How could a small protein grip a patch that mixed charged side chains with glycines, alanines and prolines? Charges and polar groups pay for shedding water unless they find partners, while small residues leave shallow surfaces and exposed backbone. That was the problem posed by this site on a DNA-binding MarR family transcriptional regulator from Actinomycetes.

The target sequence was: MDLSLELHDLVLTMDRQAGELLAPLGVSLRQHIALTIIGQHPGLAGRDLAGGLRVSAPATTGIVRGLLGAGWVVDAAEPGSGNRQQLRLSDSGAELLRRTTAALGSDFDDLVRRSGHDPEALARALRDIHDLMRSPDPNSTDKNSTDKNGR

The starting design, a helical minibinder of 83 residues, was: MMTPEEFYRRMQDLKDKAQRGDRDAIDRAFSVALEKIREQFGEEALREAKDYLADYEGEDADIDEVFDNIFDLYAELYNRYNQ

Folding the sequences together gives this model.
Amino acid sequence: MDLSLELHDLVLTMDRQAGELLAPLGVSLRQHIALTIIGQHPGLAGRDLAGGLRVSAPATTGIVRGLLGAGWVVDAAEPGSGNRQQLRLSDSGAELLRRTTAALGSDFDDLVRRSGHDPEALARALRDIHDLMRSPDPNSTDKNSTDKNGR
Amino acid sequence: MMTPEEFYRRMQDLKDKAQRGDRDAIDRAFSVALEKIREQFGEEALREAKDYLADYEGEDADIDEVFDNIFDLYAELYNRYNQ
């Protein structure tokens, strides 16, 4: 059994199942995630969305264009303020986000429990591994970084 | 008119073929998408679709991103033209 392969396959399965649950609402998983991020960070620039989605810059531009075109997101930037967007959910976008969140449910923790595992313990283990992957070179010390190495 | 759910299932069938090495499945997905858009939403929507998809021609060969772009486009057009 290869842990990294199992985790990769699990994530792909979760994404496919989420896509299936969202398609009847006319929304992709990427659109749902984008709406979630914008709702959590009102005023976010479109280019900053790329980091949260972990997709290419052209894909981000396309996603933002689609969200604006569907009326789910509005650009609250002042006219003539340059090309920096300030994205916010519209009322219809916020309603859609509630519907898509409900459609996806919150049953993954229950699935983990039914498999005989503790979802909180798994979440902590995954967080710890991810933190190690993001750590600087082990022989590096506190340098001119805003984040401390010894979290 | 093909609903986003029906379109998603059609695209997932082609995506599965592409992931298994069927080299024609991506080209077929583009062809199917553009033909449905022309049939259901008309020539202006087709022009928009071609412009939208052209933005990704220099993209990598990530199968997942290609199919996500196609579905995002269809979902947006469907919602716009069926309000």
């Amino acid at each position: 059994m290869d842990l990294s392969l199992e985790l990769h396959d699990l994530v792909l399965t979760m994404d496919r199942q989420a896509g299936e649950l969202l398609a009847p609402l006319g929304v992709s998983l990427r659109q749902h995630i984008a709406l979630t991020i914008i709702g959590q960070h009102p005023g976010l620039a479109g280019r900053d969305l790329a980091g949260g989605l972990r997709v290419s810059a052209p894909a981000t531009t396309g996603i933002v264009r689609g969200l604006l075109g569907a009326g789910w997101v509005v650009d609250a930037a002042e006219p003539g303020s340059g090309n920096r967007q300030q994205l916010r959910l519209s009322d219809s976008g916020a309603e859609l986000l509630r519907r898509t969140t409900a459609a996806l449910g919150s049953d993954f923790d229950d699935l983990v429990r039914r498999s005989g595992h503790d979802p909180e313990a798994l979440a902590r283990a995954l967080r710890d591994i991810h933190d190690l992957m993001r750590s600087p070179d082990p022989n590096s010390t506190d340098k001119n970084s805003t984040d401390k190495n010894g979290r | 008119m093909m609903t986003p759910e029906e379109f998603y299932r059609r695209m997932q069938d082609l995506k599965d073929k592409a992931q298994r090495g069927d080299r024609d499945a991506i080209d077929r997905a583009f062809s199917v998408a553009l033909e449905k858009i022309r049939e259901q939403f008309g020539e202006e929507a087709l022009r928009e679709a071609k412009d939208y998809l052209a933005d990704y021609e220099g993209e990598d060969a990530d199968i997942d991103e290609v199919f996500d772009n196609i579905f995002d486009l269809y979902a947006e057009l469907y919602n716009r033209y069926n309000q």

Nobody measured binding here; every structure and outcome was a computed prediction. Each candidate was compared with the incumbent, the best design up to that point.

## Candidate 1: Shorter acids

With E59D and E65D engineered into the binder, the target was predicted to find it a looser partner. Both swaps kept the charge and removed a methylene, one in a loop and one in helix 4. Neither this candidate nor the start could be placed reliably on the target, so contacts offered no explanation.

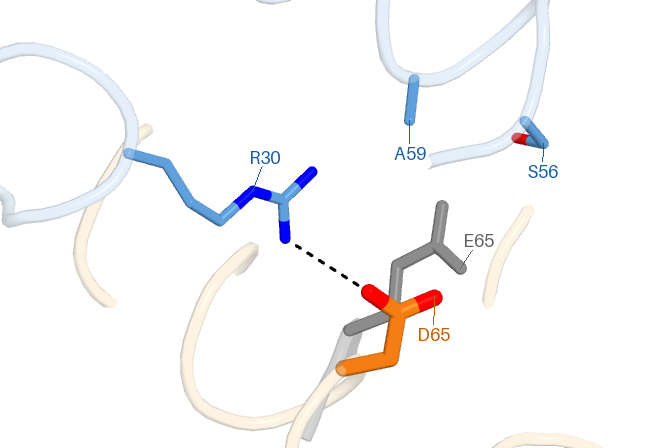
E65D is shown with the old side chain in gray, the new in orange, and target Arg30, Ser56 and Ala59 in blue. These views use one predicted model apiece and draw its polar contacts as dashes; the discussion ignores those that don't recur across predictions.

## Candidate 2: Two hydroxyls

Y8F with Y52F was flagged as probably looser than the incumbent. The binder kept its rings in helices 1 and 3 but gave up their hydroxyls. With the binding mode still unresolved, no particular hydrogen bond could be blamed.

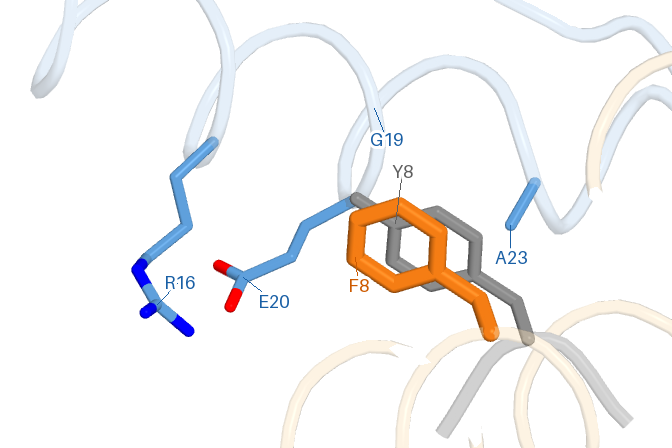
Y8F appears beside target Arg16, Gly19, Glu20 and Ala23.

## Candidate 3: Aromatic bulk

Carrying D16Y and Y52W, the binder was expected to attach less firmly. Helix 1 traded an acid for a ring, and helix 3 received a larger ring. No convincing arrangement emerged, and the start remained the incumbent.

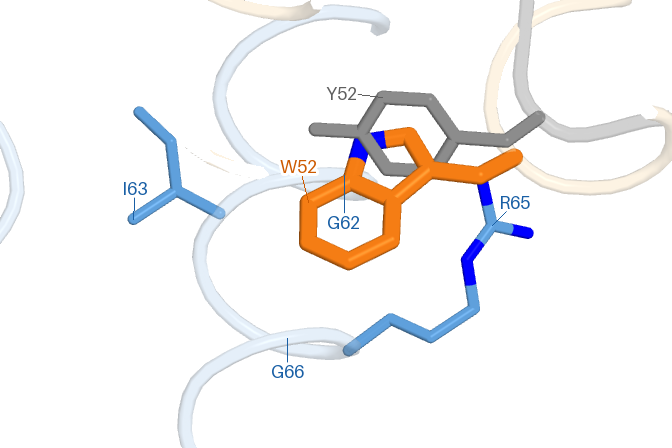
Y52W is drawn with target Gly62, Ile63, Arg65 and Gly66.

## Candidate 4: Acid to amide

Once E76N was built in, the binder became a tighter predicted partner. It now had a definite place on the target, where Asn76, in binder helix 4, hydrogen-bonded to target Gln31 and rested against target Gly66. A short, neutral amide can both donate and accept hydrogen bonds, which plausibly suited this spot better than a longer acid. This candidate became the incumbent.

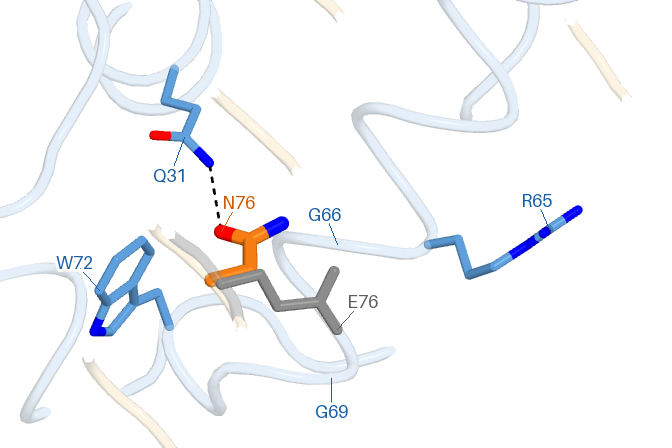
E76N is shown among target Gln31, Arg65, Gly66 and Trp72.

## Candidate 5: Along helix 1

E5A with Y8K registered as probably far looser. In the incumbent, Glu5 lay against target Ala23 and Pro24, while binder Tyr8 covered target Gly19, Glu20 and Ala23. After the swaps, no dependable placement survived. A flexible lysine may have been a poor substitute for a flat ring on that shallow surface, though the two effects could not be separated.

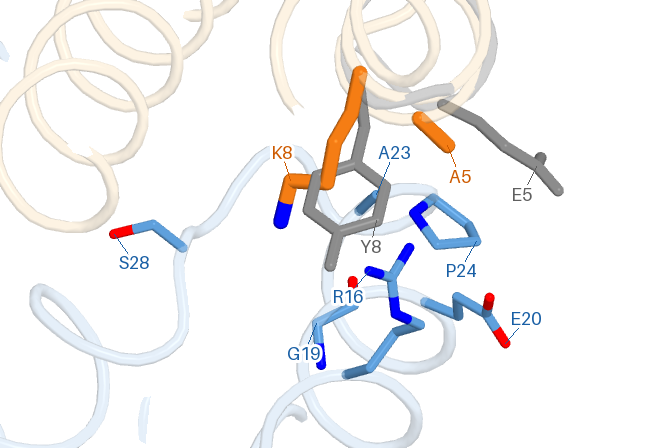
Y8K and E5A are laid onto the earlier design's pose, near target Gly19, Glu20, Ala23 and Pro24.

## Candidate 6: Amides to hydrocarbons

Bearing N69I and N76L, the binder was predicted to hold much less firmly. These helix 4 asparagines had hydrogen-bonded to target Arg30 and Gln31, respectively. Hydrocarbon side chains cannot do that, which may explain why the complex became uncertain, although neither swap was tested alone.

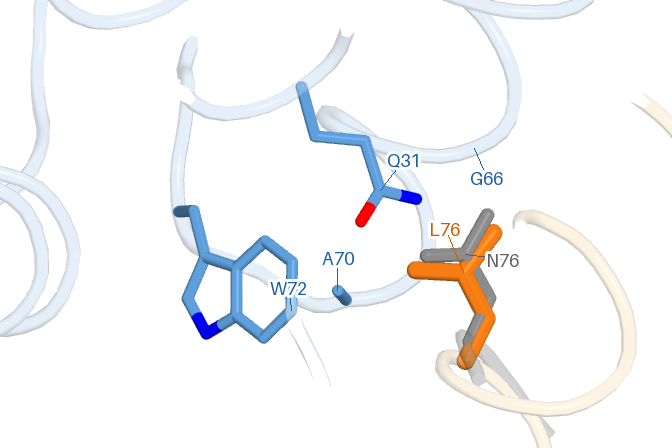
N76L appears with target Gln31, Gly66, Ala70 and Trp72.

## Candidate 7: One more methylene

With D72E in helix 4, the target was expected to find the binder a tighter partner. Like the aspartate, binder Glu72 hydrogen-bonded to target Ser28, formed a salt bridge with target Arg30 and touched target Gln31. It also nestled against that serine and arginine, perhaps thanks to its extra reach. Binder Asp51 lost a salt bridge to target Arg65, yet the swap was carried forward.

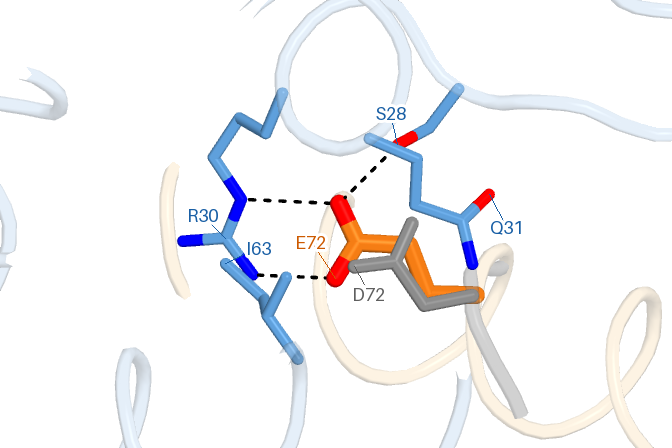
D72E is drawn beside target Ser28, Arg30, Gln31 and Ile63.

## Candidate 8: Acid to alcohol

D68S was flagged as probably looser than the incumbent. In binder helix 4, Asp68 had both leaned on target Arg30 and paired with its charge. Serine kept the contact without the salt bridge, although one substitution could not establish that charge was the cause.

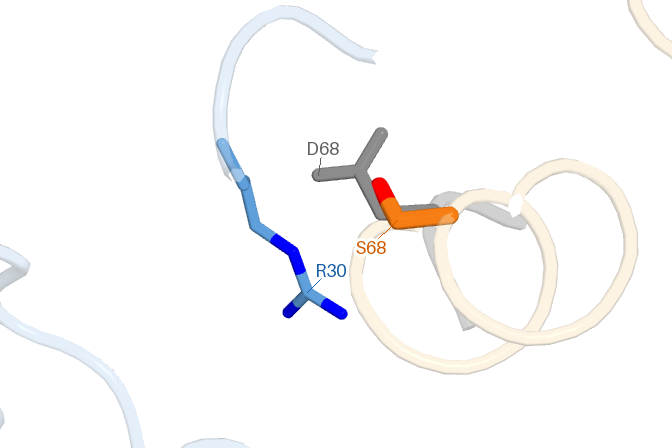
D68S is shown next to target Arg30.

## Candidate 9: Methionine and lysine

Carrying Q12M and E72K, the binder was computed to attach far less firmly, and its position became unclear. In helix 1, binder Gln12 had only grazed target Arg16. The likelier culprit was the charge reversal at binder position 72, which put a positive group where an acid had paired with target Arg30, but that remained an inference.

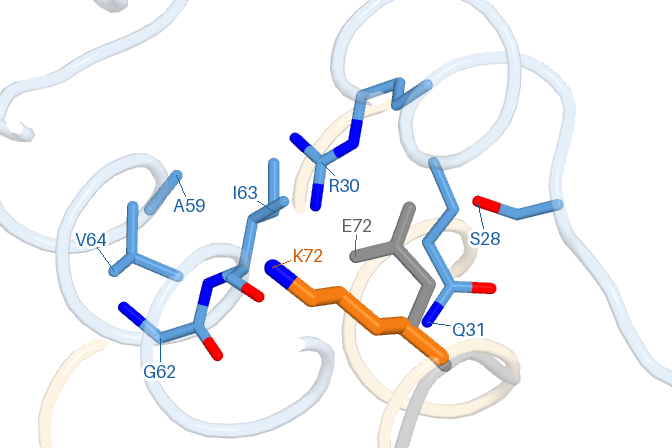
E72K is laid onto the earlier design's pose, near target Ser28, Arg30 and Gln31.

## Candidate 10: An indole in helix 4

Engineering in N79W left the binder an essentially unchanged partner in the prediction. Tryptophan preserved the asparagine's hydrogen bond to the backbone of target Gly26 and its contact with target Trp72, and added packing against that glycine. Binder Phe71 meanwhile exchanged target Ala23 for Gly26. The extra bulk brought no evident benefit, so the incumbent kept Asn79.

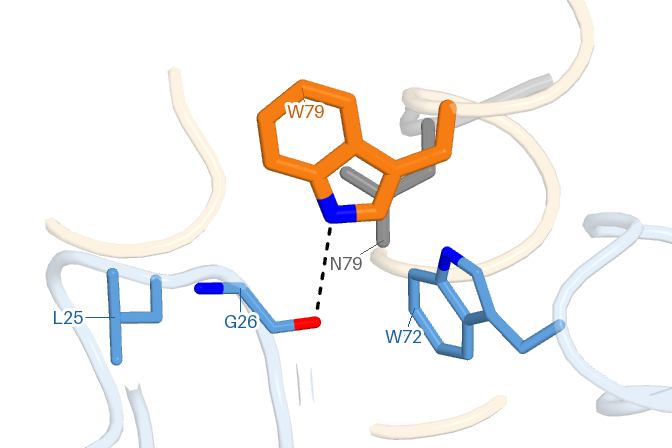
N79W appears beside target Leu25, Gly26 and Trp72.

## Candidate 11: Two flexible chains

Q12K with F71M came out as probably much looser, with no trustworthy binding geometry. In binder helix 4, Phe71 had covered target Ala23, Val27 and Ser28, while binder Gln12 had brushed target Arg16. Losing the ring, bringing lysine near arginine, or both could have been responsible.

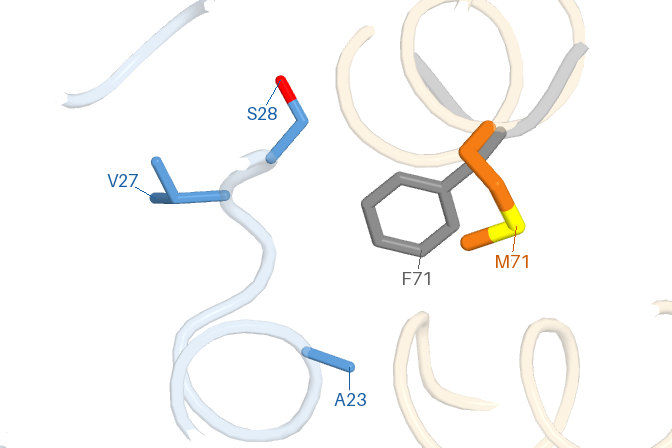
F71M is laid onto the earlier design's pose, beside target Ala23, Val27 and Ser28.

## Candidate 12: Two valines

Equipped with E5V and A75V, the binder was predicted to attach more firmly. Its Val5 reached target Ala23 as well as Pro24, and its Val75, in helix 4, sat on target Gly26 as alanine had. Binder Gln12 gained a hydrogen bond to target Arg16, while binder Pro4, Phe71 and Asn76 let go of target Gly26, Val27 and Gly66, respectively. Compact nonpolar groups plausibly suited these small target residues, but neither swap could claim the credit alone. Both joined the incumbent.

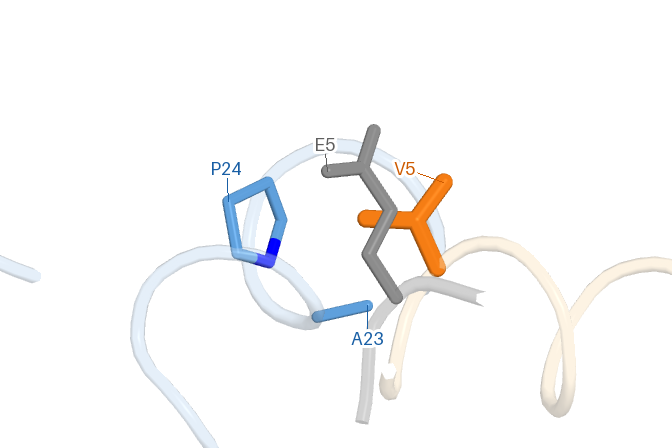
E5V is drawn with target Ala23 and Pro24.

## Candidate 13: Moving a positive charge

With R9M and N69K installed, the target was expected to find a far looser partner. Binder Arg9, in helix 1, had formed a salt bridge with target Glu20, and binder Asn69 a hydrogen bond with target Arg30. Removing the first attraction and putting lysine beside that arginine could each explain why no clear complex remained.

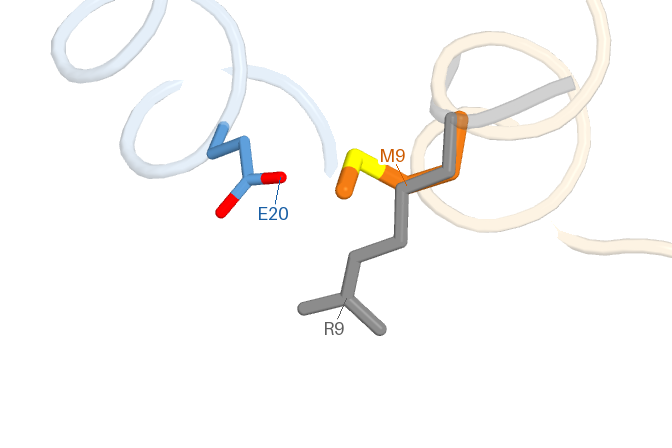
R9M is laid onto the earlier design's pose, next to target Glu20.

## Candidate 14: A proline

D68P was flagged as probably indistinguishable from the incumbent, and was not kept. Proline touched target Arg30 without the salt bridge, and binder Glu65 lost contact with target Ala59. The charge at binder position 68 therefore looked dispensable. Proline is often tolerated near the start of a helix, but the contacts did not explain why it fared differently from serine.

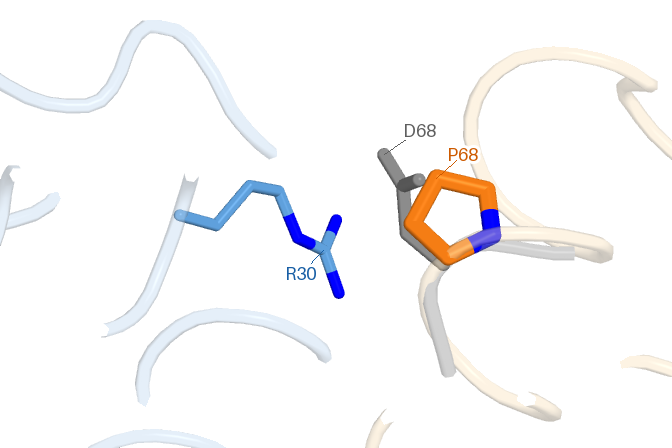
D68P is shown beside target Arg30.

## Candidate 15: Glutamate and leucine

Carrying R9E and F71L, the binder was modelled as attaching far less firmly. Its Glu9 made no lasting contact where arginine had paired with target Glu20, consistent with repulsion between acids. Its Leu71 merely skimmed target Ser28, whereas phenylalanine had covered both that residue and target Ala23. The hydrogen bond from binder Gln12 to target Arg16 also vanished. Either swap could have contributed.

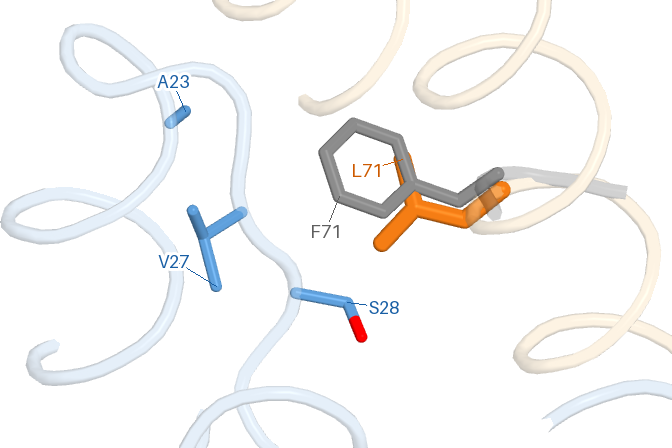
F71L appears with target Ala23, Val27 and Ser28.

## Candidate 16: Acid to hydrocarbon

Building in E65L made the binder a much looser predicted partner. Leucine still touched target Ala59 but could not reproduce the glutamate's hydrogen bond to target Ser56. Hydrogen bonds also disappeared between binder Gln12 and target Arg16, and between binder Tyr56 and the backbone of target Pro58. This lone swap suggested that the glutamate helped align the wider interface.

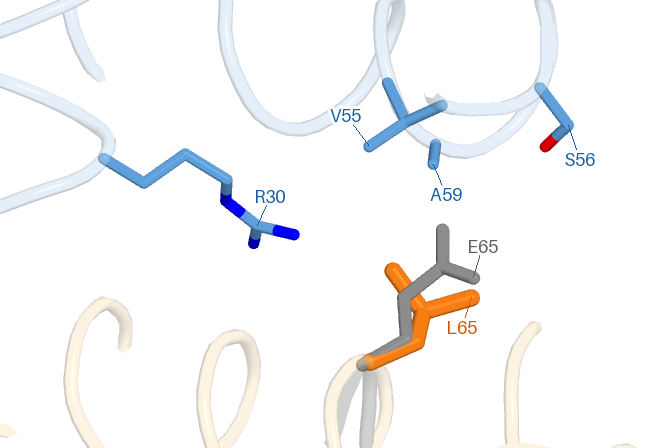
E65L is drawn among target Arg30, Val55, Ser56 and Ala59.

## Candidate 17: Aspartate revisited

E72D registered as probably no different from the incumbent. Aspartate retained the hydrogen bond to target Ser28 and the salt bridge to target Arg30, with less packing. Binder Asp68 lost its own bridge to that arginine, and binder Phe71 left target Ala23. Glutamate stayed, but its earlier advantage apparently depended on the surrounding sequence.

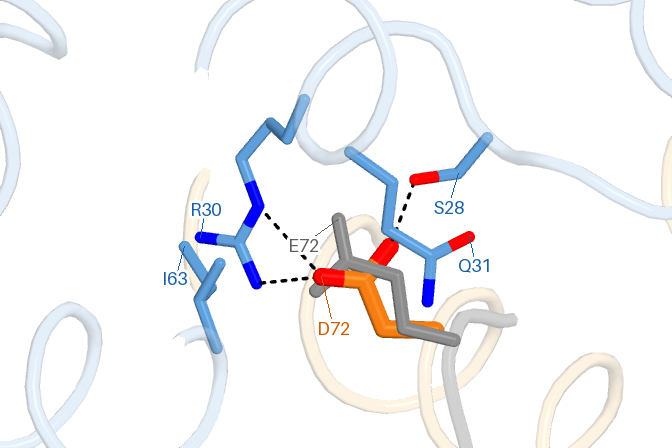
E72D is shown with target Ser28, Arg30, Gln31 and Ile63.

## Candidate 18: Threonine and tyrosine

Bearing V5T and F71Y, the binder was expected to attach more firmly. Yet its Thr5 only brushed target Ala23 and Pro24, where valine had packed, and its Tyr71 kept target Ser28 while losing Ala23. Neither new hydroxyl showed a hydrogen bond to the target, so the contacts left the gain unexplained. Both swaps were carried forward.

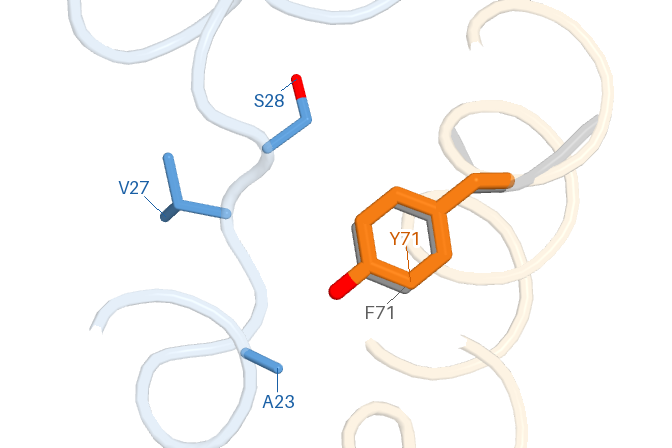
F71Y appears beside target Ala23, Val27 and Ser28.

## Candidate 19: A longer acid in helix 3

With D51E engineered in, the target was predicted to find the binder much the same partner. Neither acid engaged the target consistently, so the added length presumably had little to act on. The incumbent kept Asp51.

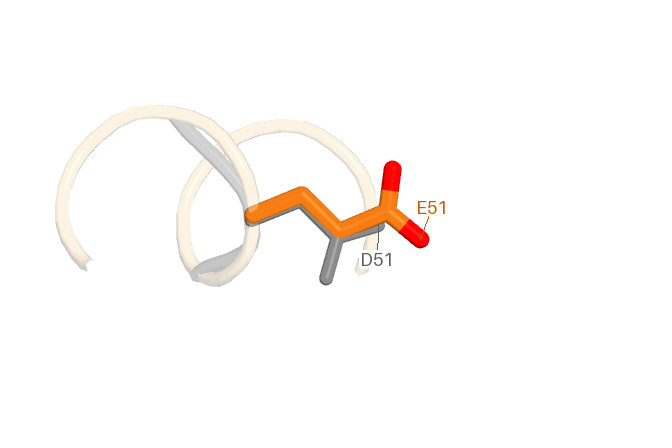
D51E is shown with no target residue close enough to be drawn.

## What the target wanted

The best design overall was candidate 18, predicted to bind far better than the start, from which it differed by E5T, F71Y, D72E, A75V and E76N.

Its sequence was: MMTPTEFYRRMQDLKDKAQRGDRDAIDRAFSVALEKIREQFGEEALREAKDYLADYEGEDADIDEVFDNIYELYVNLYNRYNQ

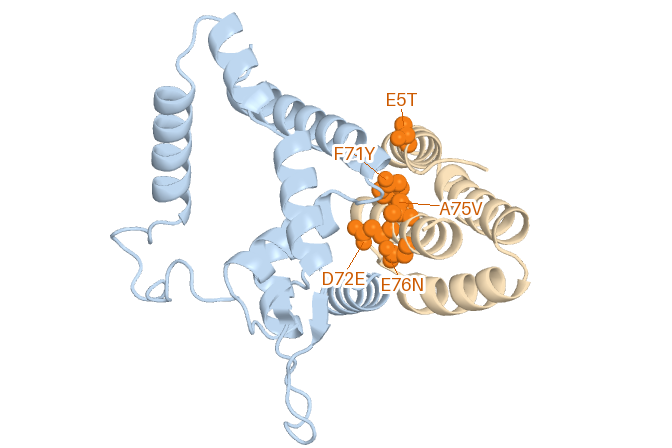
The final complex shows the target in pale blue and the binder in pale orange, with side chains that differ from the start as orange spheres.

The predictions favored a largely polar face on binder helix 4. The clearest single-swap evidence supported a short amide at position 76, meeting target Gln31, and glutamate at 65, meeting target Ser56. An acid at binder position 72 engaged target Ser28 and Arg30, with binder Asn69 and Asp68 also attending that arginine. Binder Val75 and Asn79 met target Gly26, and an aromatic ring at binder position 71 seemed preferred over target Ser28, though only paired swaps tested it.

On helix 1, the favored design laid Tyr8 over target Gly19 and Glu20, paired its Arg9 with that glutamate, and offered its Gln12 and Asp16 to target Arg16. On helix 3, its Tyr52 covered target Gly62, while its Tyr56 hydrogen-bonded to the target backbone at Pro58 and Gly62.

The predictions disfavored candidates with hydrocarbons at binder positions 65, 69 and 76, serine at 68, rings removed from 8 or 71, or like charges facing target Glu20 and Arg30, although most of those warnings came from paired swaps. Extra size at binder positions 51 and 79 added nothing evident. Overall, they favored matching the target's charges, satisfying its hydrogen bonds and covering its small residues with rings or compact side chains.